# Substitutions at the interface between a nanobody and a DUF45 domain-containing protein

An isoleucine in a loop of the target, a DUF45 domain-containing protein, meets the framework, CDR2 and CDR3 of the starting nanobody at once. Nearby, CDR3 reaches target helices bearing histidines and charged residues. All structures and outcomes here come from computational prediction of the interface, not from measurement.

Target sequence: MIATTEEQHLLEKWQKKLCLQEWRIKLVTHLRPEEMSVSNAAGCTDWSESIKTARIEIINPACYGDRIVPFNFEKTLVHELLHLKFSFWCQDEYSVADRLMHQMIDDLARALTEGDSDED

Starting binder: QVQLVESGGGLVQAGGSLRLSCAASGFKVRDYNVGWYRQAPGKQRELVAAIYTDGGTKYADFVEGRFTISRGNAKNTVYLQMNSLSVEDTAVYYCATEIRIYHDQYEQYWGQGTQVTVSS

Modelled complex:
């Protein structure tokens, strides 16, 4: 599914905030689980570092399920964009380091998207 | 290997209380989001409560005010204190955690469940 105008504007906002404007990103949203490139994922990013292109996929919220962490489109999008910030790191896909990196990315996405709440 | 073992279920009169325990091994409960789910006969499994790594909590609408989720880091255990129980709370209660691993995949780990039966 082609991203909505609203979703595309959100992508552009965060590309700017994260200094990722050199990336050409195709955002595909509202995917059924069988359409996702990675099973059991709310989002995934596939990229080419050499030509700075990426495809970001985000699941249809209706297909997300009743998971421990509620679905949040903006947090999911920022999480996937953060993979591009760390794209230069060589990681063994199944290593402890890779798992820790994914956990740190999730923590950062949460912190960045929750930082828009009311402030005193 | 990740394991979750629920305990504390049983038969209780309406208006009564139970405390469920979810003992974890293979990971530290302070480092992962943990949730309690329940499934009544003929119904879909539903999230009851969650506790997040930052200490935040979430409760399903049907639960707010009656149940409290908490974490005992010393015993590596997550608790669900259930008060003011009604017959509609009768279900098998499961604890679970979701770990983001490769390419934003989630791996879900579930306990075997503990039966809670509320009699009138």
């Amino acid at each position: 599914m082609i991203a909505t105008t609203e979703e595309q504007h959100l992508l552009e906002k965060w590309q700017k905030k994260l200094c990722l404007q050199e990336w050409r990103i195709k955002l595909v949203t509202h995917l059924r689980p069988e359409e996702m490139s990675v099973s059991n994922a709310a989002g995934c990013t596939d990229w080419s570092e050499s030509i700075k292109t990426a495809r970001i996929e985000i699941i249809n919220p209706a297909c997300y399920g009743d998971r421990i962490v509620p679905f949040n489109f903006e947090k999911t999008l920022v999480h996937e964009l953060l993979h591009l910030k760390f794209s230069f790191w060589c990681q063994d896909e199944y290593s402890v380091a890779d798992r820790l990196m994914h956990q740190m990315i999730d923590d950062l996405a949460r912190a960045l998207t929750e930082g828009d709440s009311d402030e005193d | 290997q990740v394991q979750l073992v629920e305990s504390g279920g049983g038969l209780v009169q309406a208006g009564g209380s139970l405390r469920l325990s979810c003992a974890a091994s293979g990971f530290k409960v302070r480092d992962y989001n943990v949730g309690w789910y329940r499934q009544a006969p003929g119904k879909q499994r539903e999230l009851v409560a969650a506790i997040y790594t930052d200490g935040g909590t979430k409760y399903a609408d049907f639960v707010e005010g009656r149940f409290t989720i908490s974490r005992g880091n010393a015993k590596n255990t997550v608790y669900l204190q259930m008060n003011s129980l009604s017959v509609e709370d009768t279900a098998v209660y499961y604890c679970a955690t979701e770990i983001r691993i490769y390419h934003d995949q989630y791996e879900q780990y579930w306990g075997q469940g503990t039966q809670v039966t509320v009699s009138s």

Numbering is sequential along each chain and follows no antibody scheme. Each candidate is built on and compared with the current lead, initially the starting binder.

## CDR3 and the target helices

If the binder is given arginine in place of Ile101 and serine in place of Gln105, both in CDR3, it is predicted to bind about as well as before. Ile101 only grazes target His102, while Gln105 rests against target Val38 and hydrogen-bonds to Ser39. The candidate cannot be placed reliably, so contacts do not explain the result, and the starting binder remains the lead.

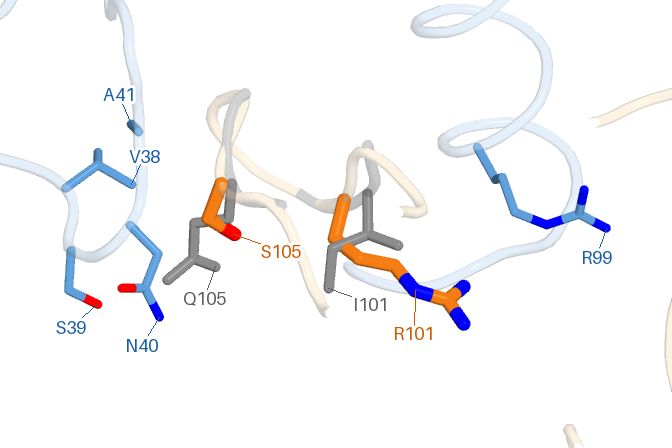
Serine in place of Gln105 and arginine in place of Ile101 near target Val38, Ser39 and Arg99, with old side chains gray, new ones orange and target residues blue. Throughout, dashed lines are the polar contacts of just the one model drawn; the description keeps to bonds found in a majority of the models.

As a variant of the current lead, the candidate with isoleucine in place of Arg100 is a far stronger predicted binder. This CDR3 arginine hydrogen-bonds to target His79 and forms a salt bridge with Asp106. Isoleucine instead lies against target His102 and Asp106, and CDR1 gains contacts: binder Asp31 and Tyr32 meet target Leu100, and Tyr32 also meets target Gln103. A compact nonpolar side chain probably lets the binder settle closer to the helical surface. This candidate becomes the lead.

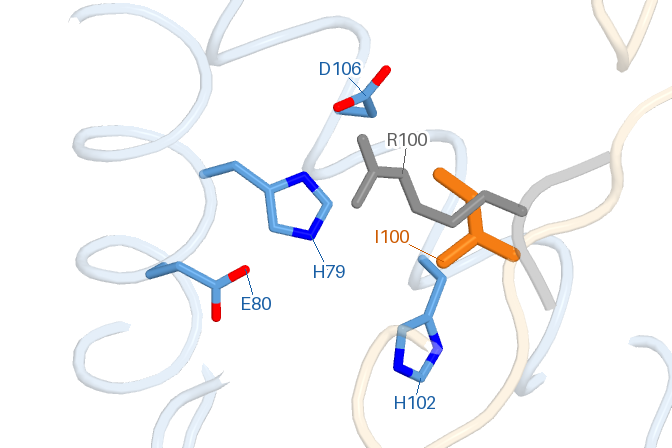
Isoleucine in place of Arg100, with target His79, Glu80, His102 and Asp106.

For methionine in place of Val34 in CDR1 and histidine in place of Tyr102 in CDR3, the predicted change in binding is negligible. Either residue at position 34 scarcely reaches target Ile68. The histidine stays against target Glu93, losing tyrosine's hydrogen bond there while its backbone bonds to target Asp98. One polar ring appears able to replace another. The lead is unchanged.

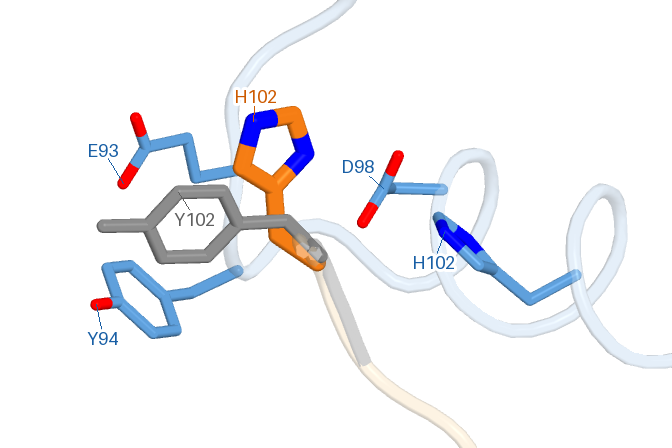
Histidine in place of binder Tyr102, with target Glu93, Tyr94 and Asp98.

Applied together, methionine in place of Val34, tyrosine in place of Ile101, histidine in place of Tyr102 and asparagine in place of Asp104 are predicted to be detrimental to binding. In CDR3, Asp104 hydrogen-bonds to target His79 and His83, despite the like charge of nearby Glu80. Asparagine bonds to target His79 and Glu80 but leaves His83. Hydrogen bonds to target His102 and Glu93 also disappear, and these losses may outweigh the relief of repulsion.

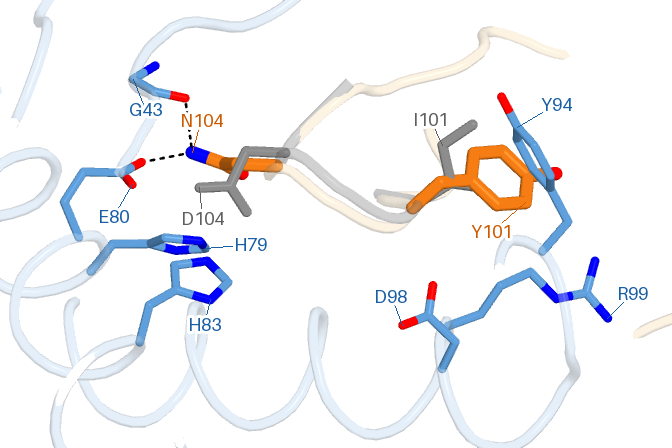
Asparagine in place of Asp104 and tyrosine in place of Ile101, with target His79, Glu80, His83, Tyr94 and Arg99.

The next candidate has tyrosine in place of Asp54, phenylalanine in place of Lys58, alanine in place of Ile99 and leucine in place of Ile100. Its predicted hold on the target is looser. In CDR2, Tyr54 gains target Arg110, but Phe58 leaves target Pro70. In CDR3, leucine keeps isoleucine's partners, whereas alanine no longer reaches target Arg99. The CDR1 contacts with target Leu100 and Gln103 also vanish, suggesting a poorer fit along that helix.

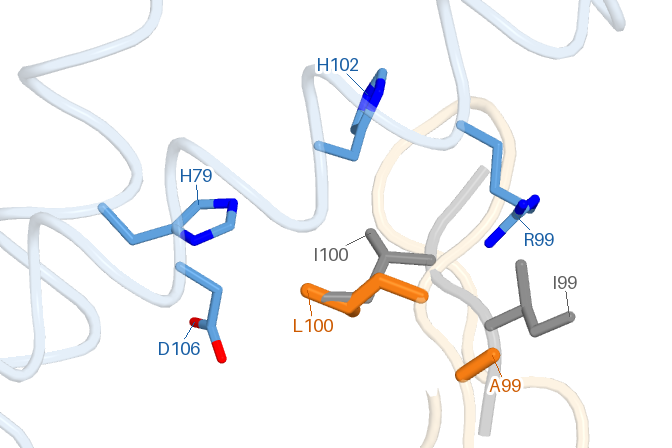
Leucine in place of Ile100 and alanine in place of Ile99, with target Arg99, His102 and Asp106.

## CDR3 between the target histidines and loops

If the binder is given histidine in place of Tyr102 and asparagine in place of Asp104, it is expected to bind far worse. No dependable arrangement emerges to show what becomes of the bonds to target Glu93, His79 and His83. Because the histidine is tolerated in an earlier candidate, suspicion falls on the loss of the aspartate.

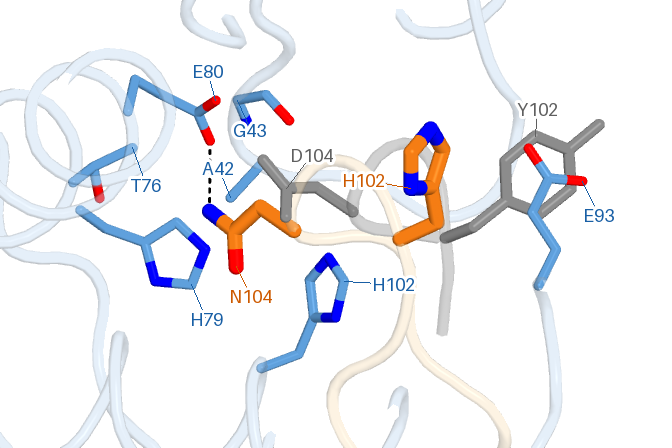
Asparagine in place of Asp104 and histidine in place of Tyr102, with target His79, Glu80 and Glu93.

As a variant of the current lead, the candidate with aspartate in place of Glu98 and arginine in place of Tyr106 is a far weaker predicted binder. The shorter acid forms a salt bridge with target Arg67 but loses glutamate's packing and its hydrogen bond to the backbone of target Ile68. Arg106 preserves the backbone pairing with target Asn40, yet gives up the ring's packing against Asn40 and Arg67 and brings positive charge near target Lys75. Lost packing and repulsion may both contribute.

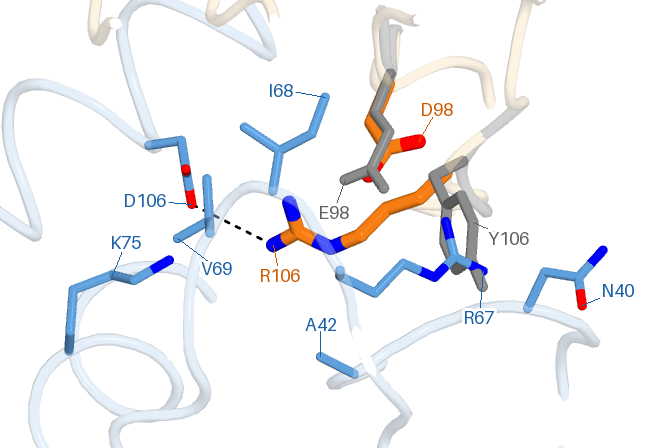
Arginine in place of Tyr106 and aspartate in place of Glu98, with target Asn40, Arg67, Ile68 and Lys75.

For histidine in place of Tyr102 and methionine in place of Asp104, the predicted change in binding is a large decrease. The complex is too uncertain for contacts to be read. Methionine lacks the carboxylate that bonds to target His79 and His83, so it is plausibly a poor match for that polar site.

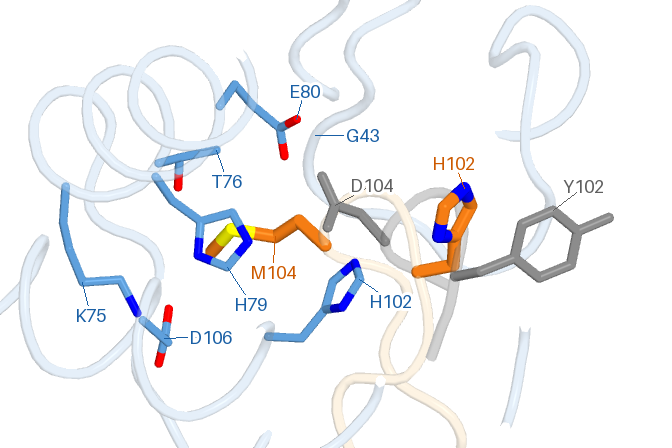
Methionine in place of Asp104 and histidine in place of Tyr102, with target His79, Glu80 and His102.

Applied together, methionine in place of Val34, phenylalanine in place of Ile101, histidine in place of Tyr102 and histidine in place of Tyr106 are predicted to be highly detrimental. In the lead, Ile101 lies against target Tyr94 and Arg99, and Tyr106 against target Asn40 and Arg67. The candidate has no trustworthy placement. The substitutions at 34 and 102 are neutral as a pair, which points to 101 or 106 without separating them.

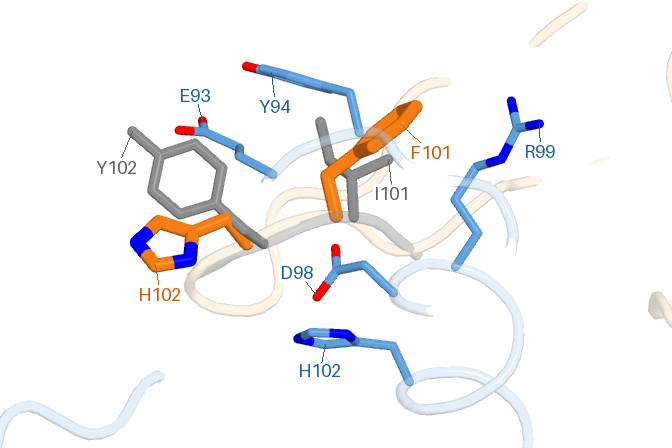
Phenylalanine in place of Ile101 and histidine in place of Tyr102, with target Glu93, Tyr94 and Arg99.

## CDR2 and its neighbouring loops

Another candidate has glutamine in place of Asn33, methionine in place of Ala50, glycine in place of Thr53 and asparagine in place of Ile100. Its predicted hold is far looser, and its position on the target is unresolved. Positions 33 and 50, at the edge of target Ile68, both grow. Glycine removes the CDR2 side chain that meets target Gln103 and hydrogen-bonds to Asp107, and asparagine makes position 100 polar. Any of these could be responsible.

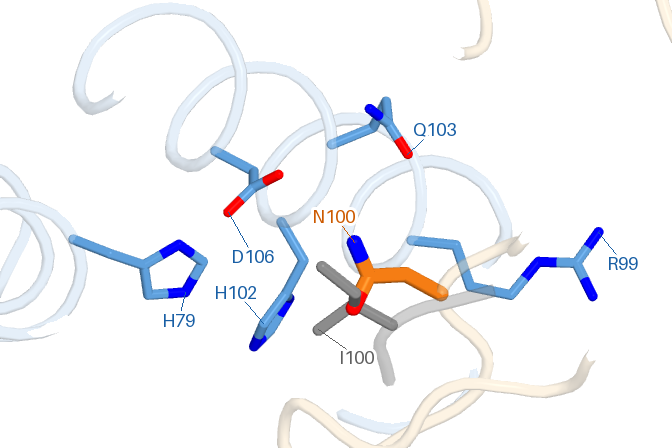
Asparagine in place of Ile100, with target His102, Gln103 and Asp106.

If the binder is given serine in place of Gly56 and tyrosine in place of Ile101, it is predicted to bind better. Glycine has no stable partner, whereas serine adds a CDR2 hydrogen bond to target Arg110. Tyrosine retains contact with target Tyr94 and Arg99 and the backbone bond to target His102, and the backbone of binder Tyr102 now bonds to target Asp98. The added bonds and the broader ring may both help. Both substitutions enter the lead.

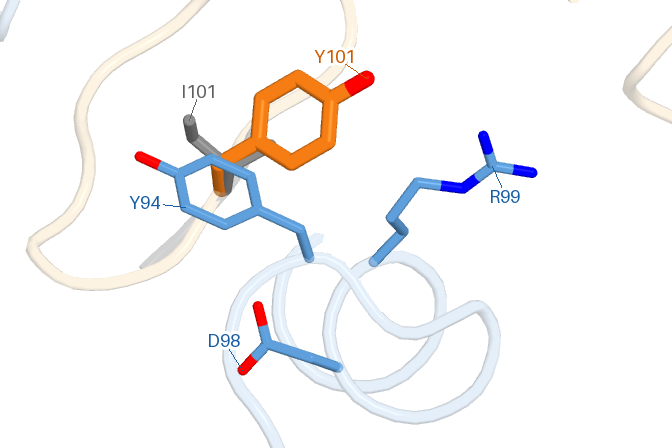
Tyrosine in place of Ile101, with target Tyr94, Asp98 and Arg99.

As a variant of the current lead, the candidate with isoleucine in place of Val34, phenylalanine in place of Tyr52, valine in place of Ile100 and threonine in place of Tyr106 is a far weaker predicted binder. Position 34 remains marginal. Without the hydroxyl, Phe52 in CDR2 loses the hydrogen bond to the backbone of target Ile68, and its packing there goes too. Val100 loses target Asp106, and Thr106 keeps only the backbone pairing with target Asn40. The cost of these smaller side chains probably accumulates.

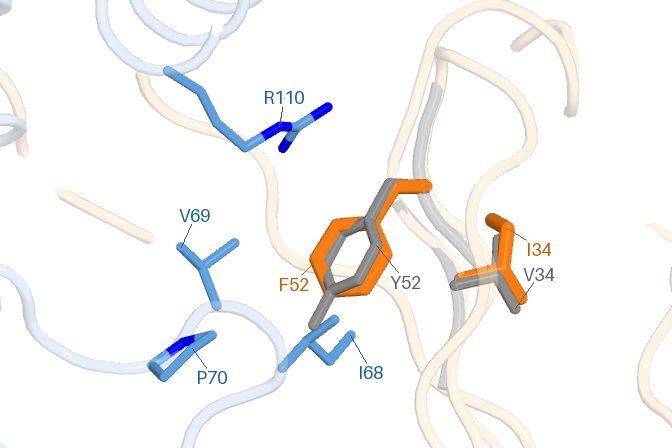
Phenylalanine in place of Tyr52 and isoleucine in place of Val34, with target Ile68, Val69 and Arg110.

For serine in place of Phe27, lysine in place of Asp31, tryptophan in place of Tyr52 and alanine in place of Glu98, the predicted change in binding is a large decrease. In CDR1, Phe27 skims target Arg99 and Asp31 meets target Leu100. Binder Tyr52 and Glu98 both bond to the backbone of target Ile68, and Glu98 pairs with target Arg67. Losing these polar anchors is a plausible cause, although no reliable complex confirms it.

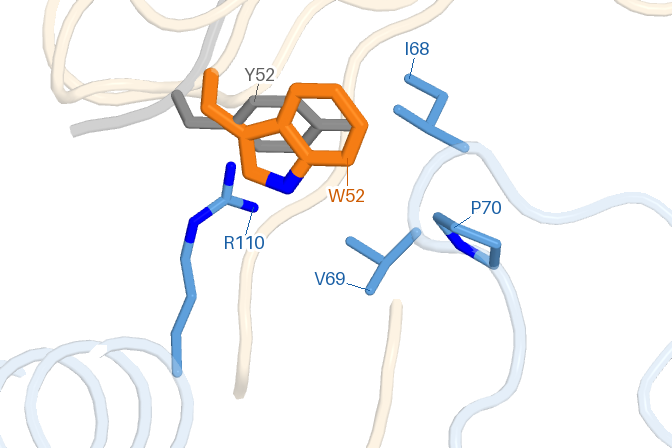
Tryptophan in place of Tyr52, with target Ile68, Val69, Pro70 and Arg110.

## CDR1 and CDR3 across the site

Applied together, aspartate in place of Phe27, methionine in place of Glu98, tryptophan in place of Asp104 and tyrosine in place of Gln108 are predicted to be highly detrimental. Phe27 and Gln108 make only glancing contacts in the lead, whereas the acids engage target Arg67, His79 and His83. The new geometry is uncertain, but large nonpolar side chains seem ill suited to those partners.

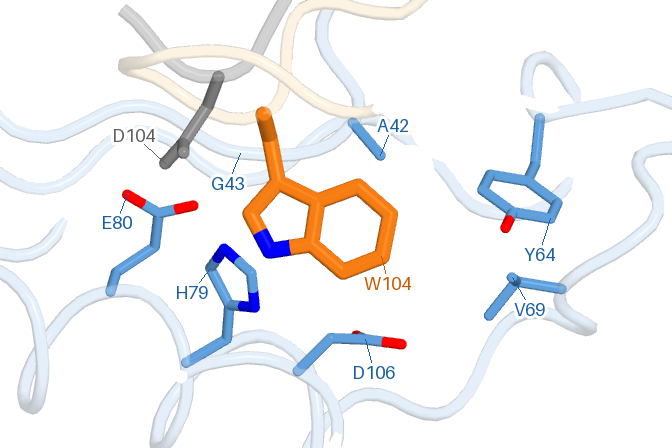
Tryptophan in place of Asp104, with target Tyr64, His79 and Glu80.

The next candidate has only leucine in place of Tyr102. Its predicted hold is looser. Leucine stays against target Glu93 and adds target Gln91, but the backbone hydrogen bond to target Asp98 is lost. Given the earlier tolerance of histidine, this acidic patch appears to prefer a polar ring to an aliphatic side chain.

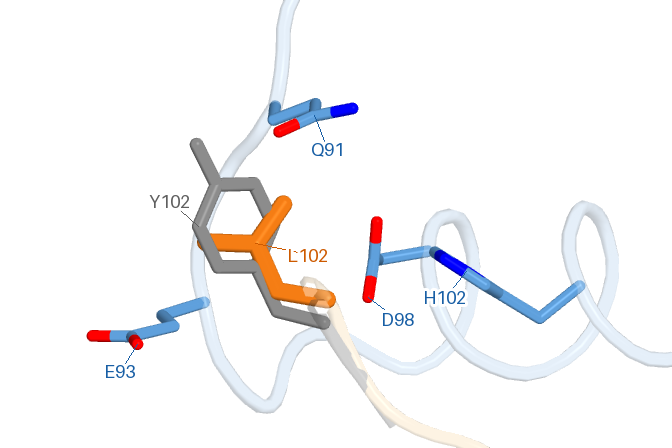
Leucine in place of Tyr102, with target Gln91, Glu93 and Asp98.

If the binder is given phenylalanine in place of Asn33 in CDR1, it is expected to bind far worse. Asparagine lightly brushes target Ile68, Val69 and Gln103. The ring presses against target Ile68, but binder Tyr52 loses its hydrogen bond and packing there, and framework Tyr37 loses its bond to the backbone of target Asp66. The ring probably crowds its neighbours, at a cost that renewed contacts from binder Gln105 to target Val38 and Ser39 do not offset.

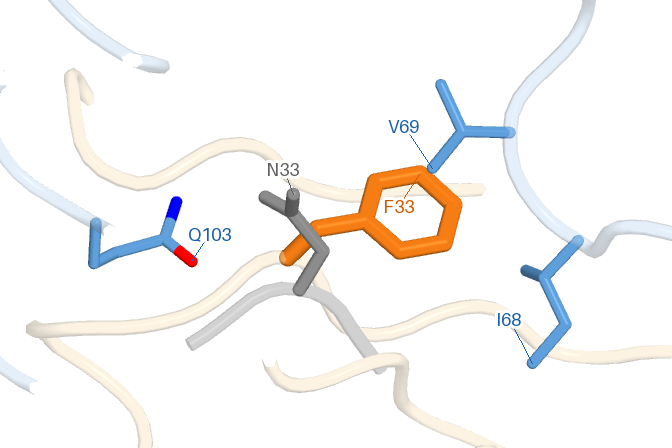
Phenylalanine in place of Asn33, with target Ile68, Val69 and Gln103.

As a variant of the current lead, the candidate with proline in place of Asn33, leucine in place of Asp54, histidine in place of Tyr102 and methionine in place of Gln108 is a stronger predicted binder. Previously marginal, positions 33 and 108 now sit against target Ile68. Pro33 also meets target Val69, whose backbone gains a bond from binder Glu98. Leu54 gives up a salt bridge with target Arg110 but removes a like charge near target Glu114, and the new histidine bonds to target Asp98. Closer nonpolar packing around the loop may explain the gain, though no substitution is isolated. All four enter the lead.

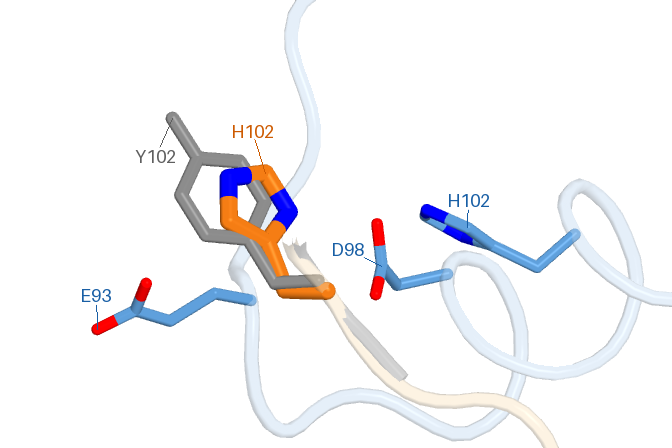
Histidine in place of binder Tyr102, with target Glu93, Asp98 and His102.

Another candidate has methionine in place of Pro33, phenylalanine in place of Tyr52, glutamine in place of Ile100 and serine in place of Glu107. Its predicted hold is far looser. Methionine keeps proline's partners, and position 107 has no stable contact either way. Phe52 again loses target Ile68, glutamine only skims target His102 and Asp106, and binder Glu98 loses contacts with target Ile68 and Val69. Positions 52 and 100 are the likelier causes.

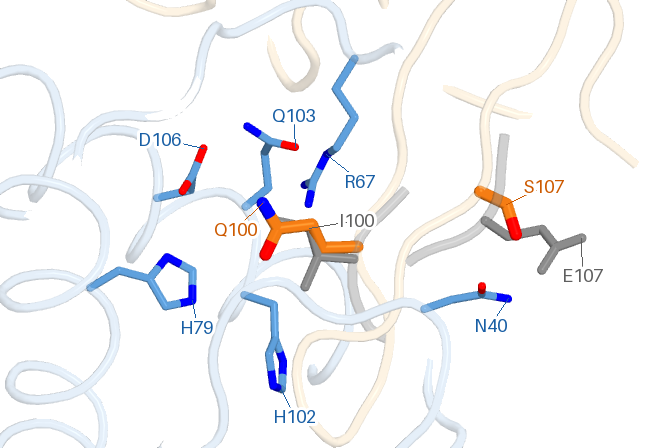
Glutamine in place of Ile100 and serine in place of Glu107, with target Arg67, His79, His102 and Asp106.

## The interface as a whole

The best design carries Pro33, Leu54, Ser56, Ile100, Tyr101, His102 and Met108. Its interface is modelled with confidence, and its predicted binding is far better than that of the starting binder.

Final sequence: QVQLVESGGGLVQAGGSLRLSCAASGFKVRDYPVGWYRQAPGKQRELVAAIYTLGSTKYADFVEGRFTISRGNAKNTVYLQMNSLSVEDTAVYYCATEIIYHHDQYEMYWGQGTQVTVSS

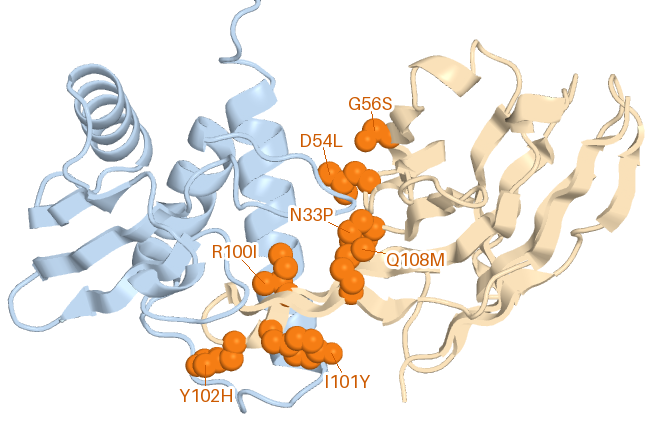
The whole final complex, with the target pale blue, the binder pale orange and side chains that differ from the start as orange spheres.

Around the target loop from Asp66 to Val69, the predictions favor nonpolar packing combined with hydrogen bonds to the target backbone. Binder Tyr37, Tyr52 and Glu98 supply the bonds, Glu98 also pairs with target Arg67, and Pro33 and Met108 add packing. A bulky ring at binder position 33 is disfavored, and every combination that replaces Tyr52 or Glu98 fares far worse.

Along the target helices, the clearest preference is for isoleucine over arginine at binder position 100. Leucine, valine, asparagine and glutamine appear there only in unfavorable combinations. Binder Asp31, Tyr32, Thr53, Ile99 and Tyr101 cover the adjoining helical surface.

Further along CDR3, the predictions favor a polar ring over leucine at 102, aspartate at 104 facing target His79 and His83, and tyrosine at 106 against target Asn40 and Arg67, although the last two preferences rest on combined substitutions. Overall, they favor filling lightly contacted positions without displacing the hydrogen bonds already in place.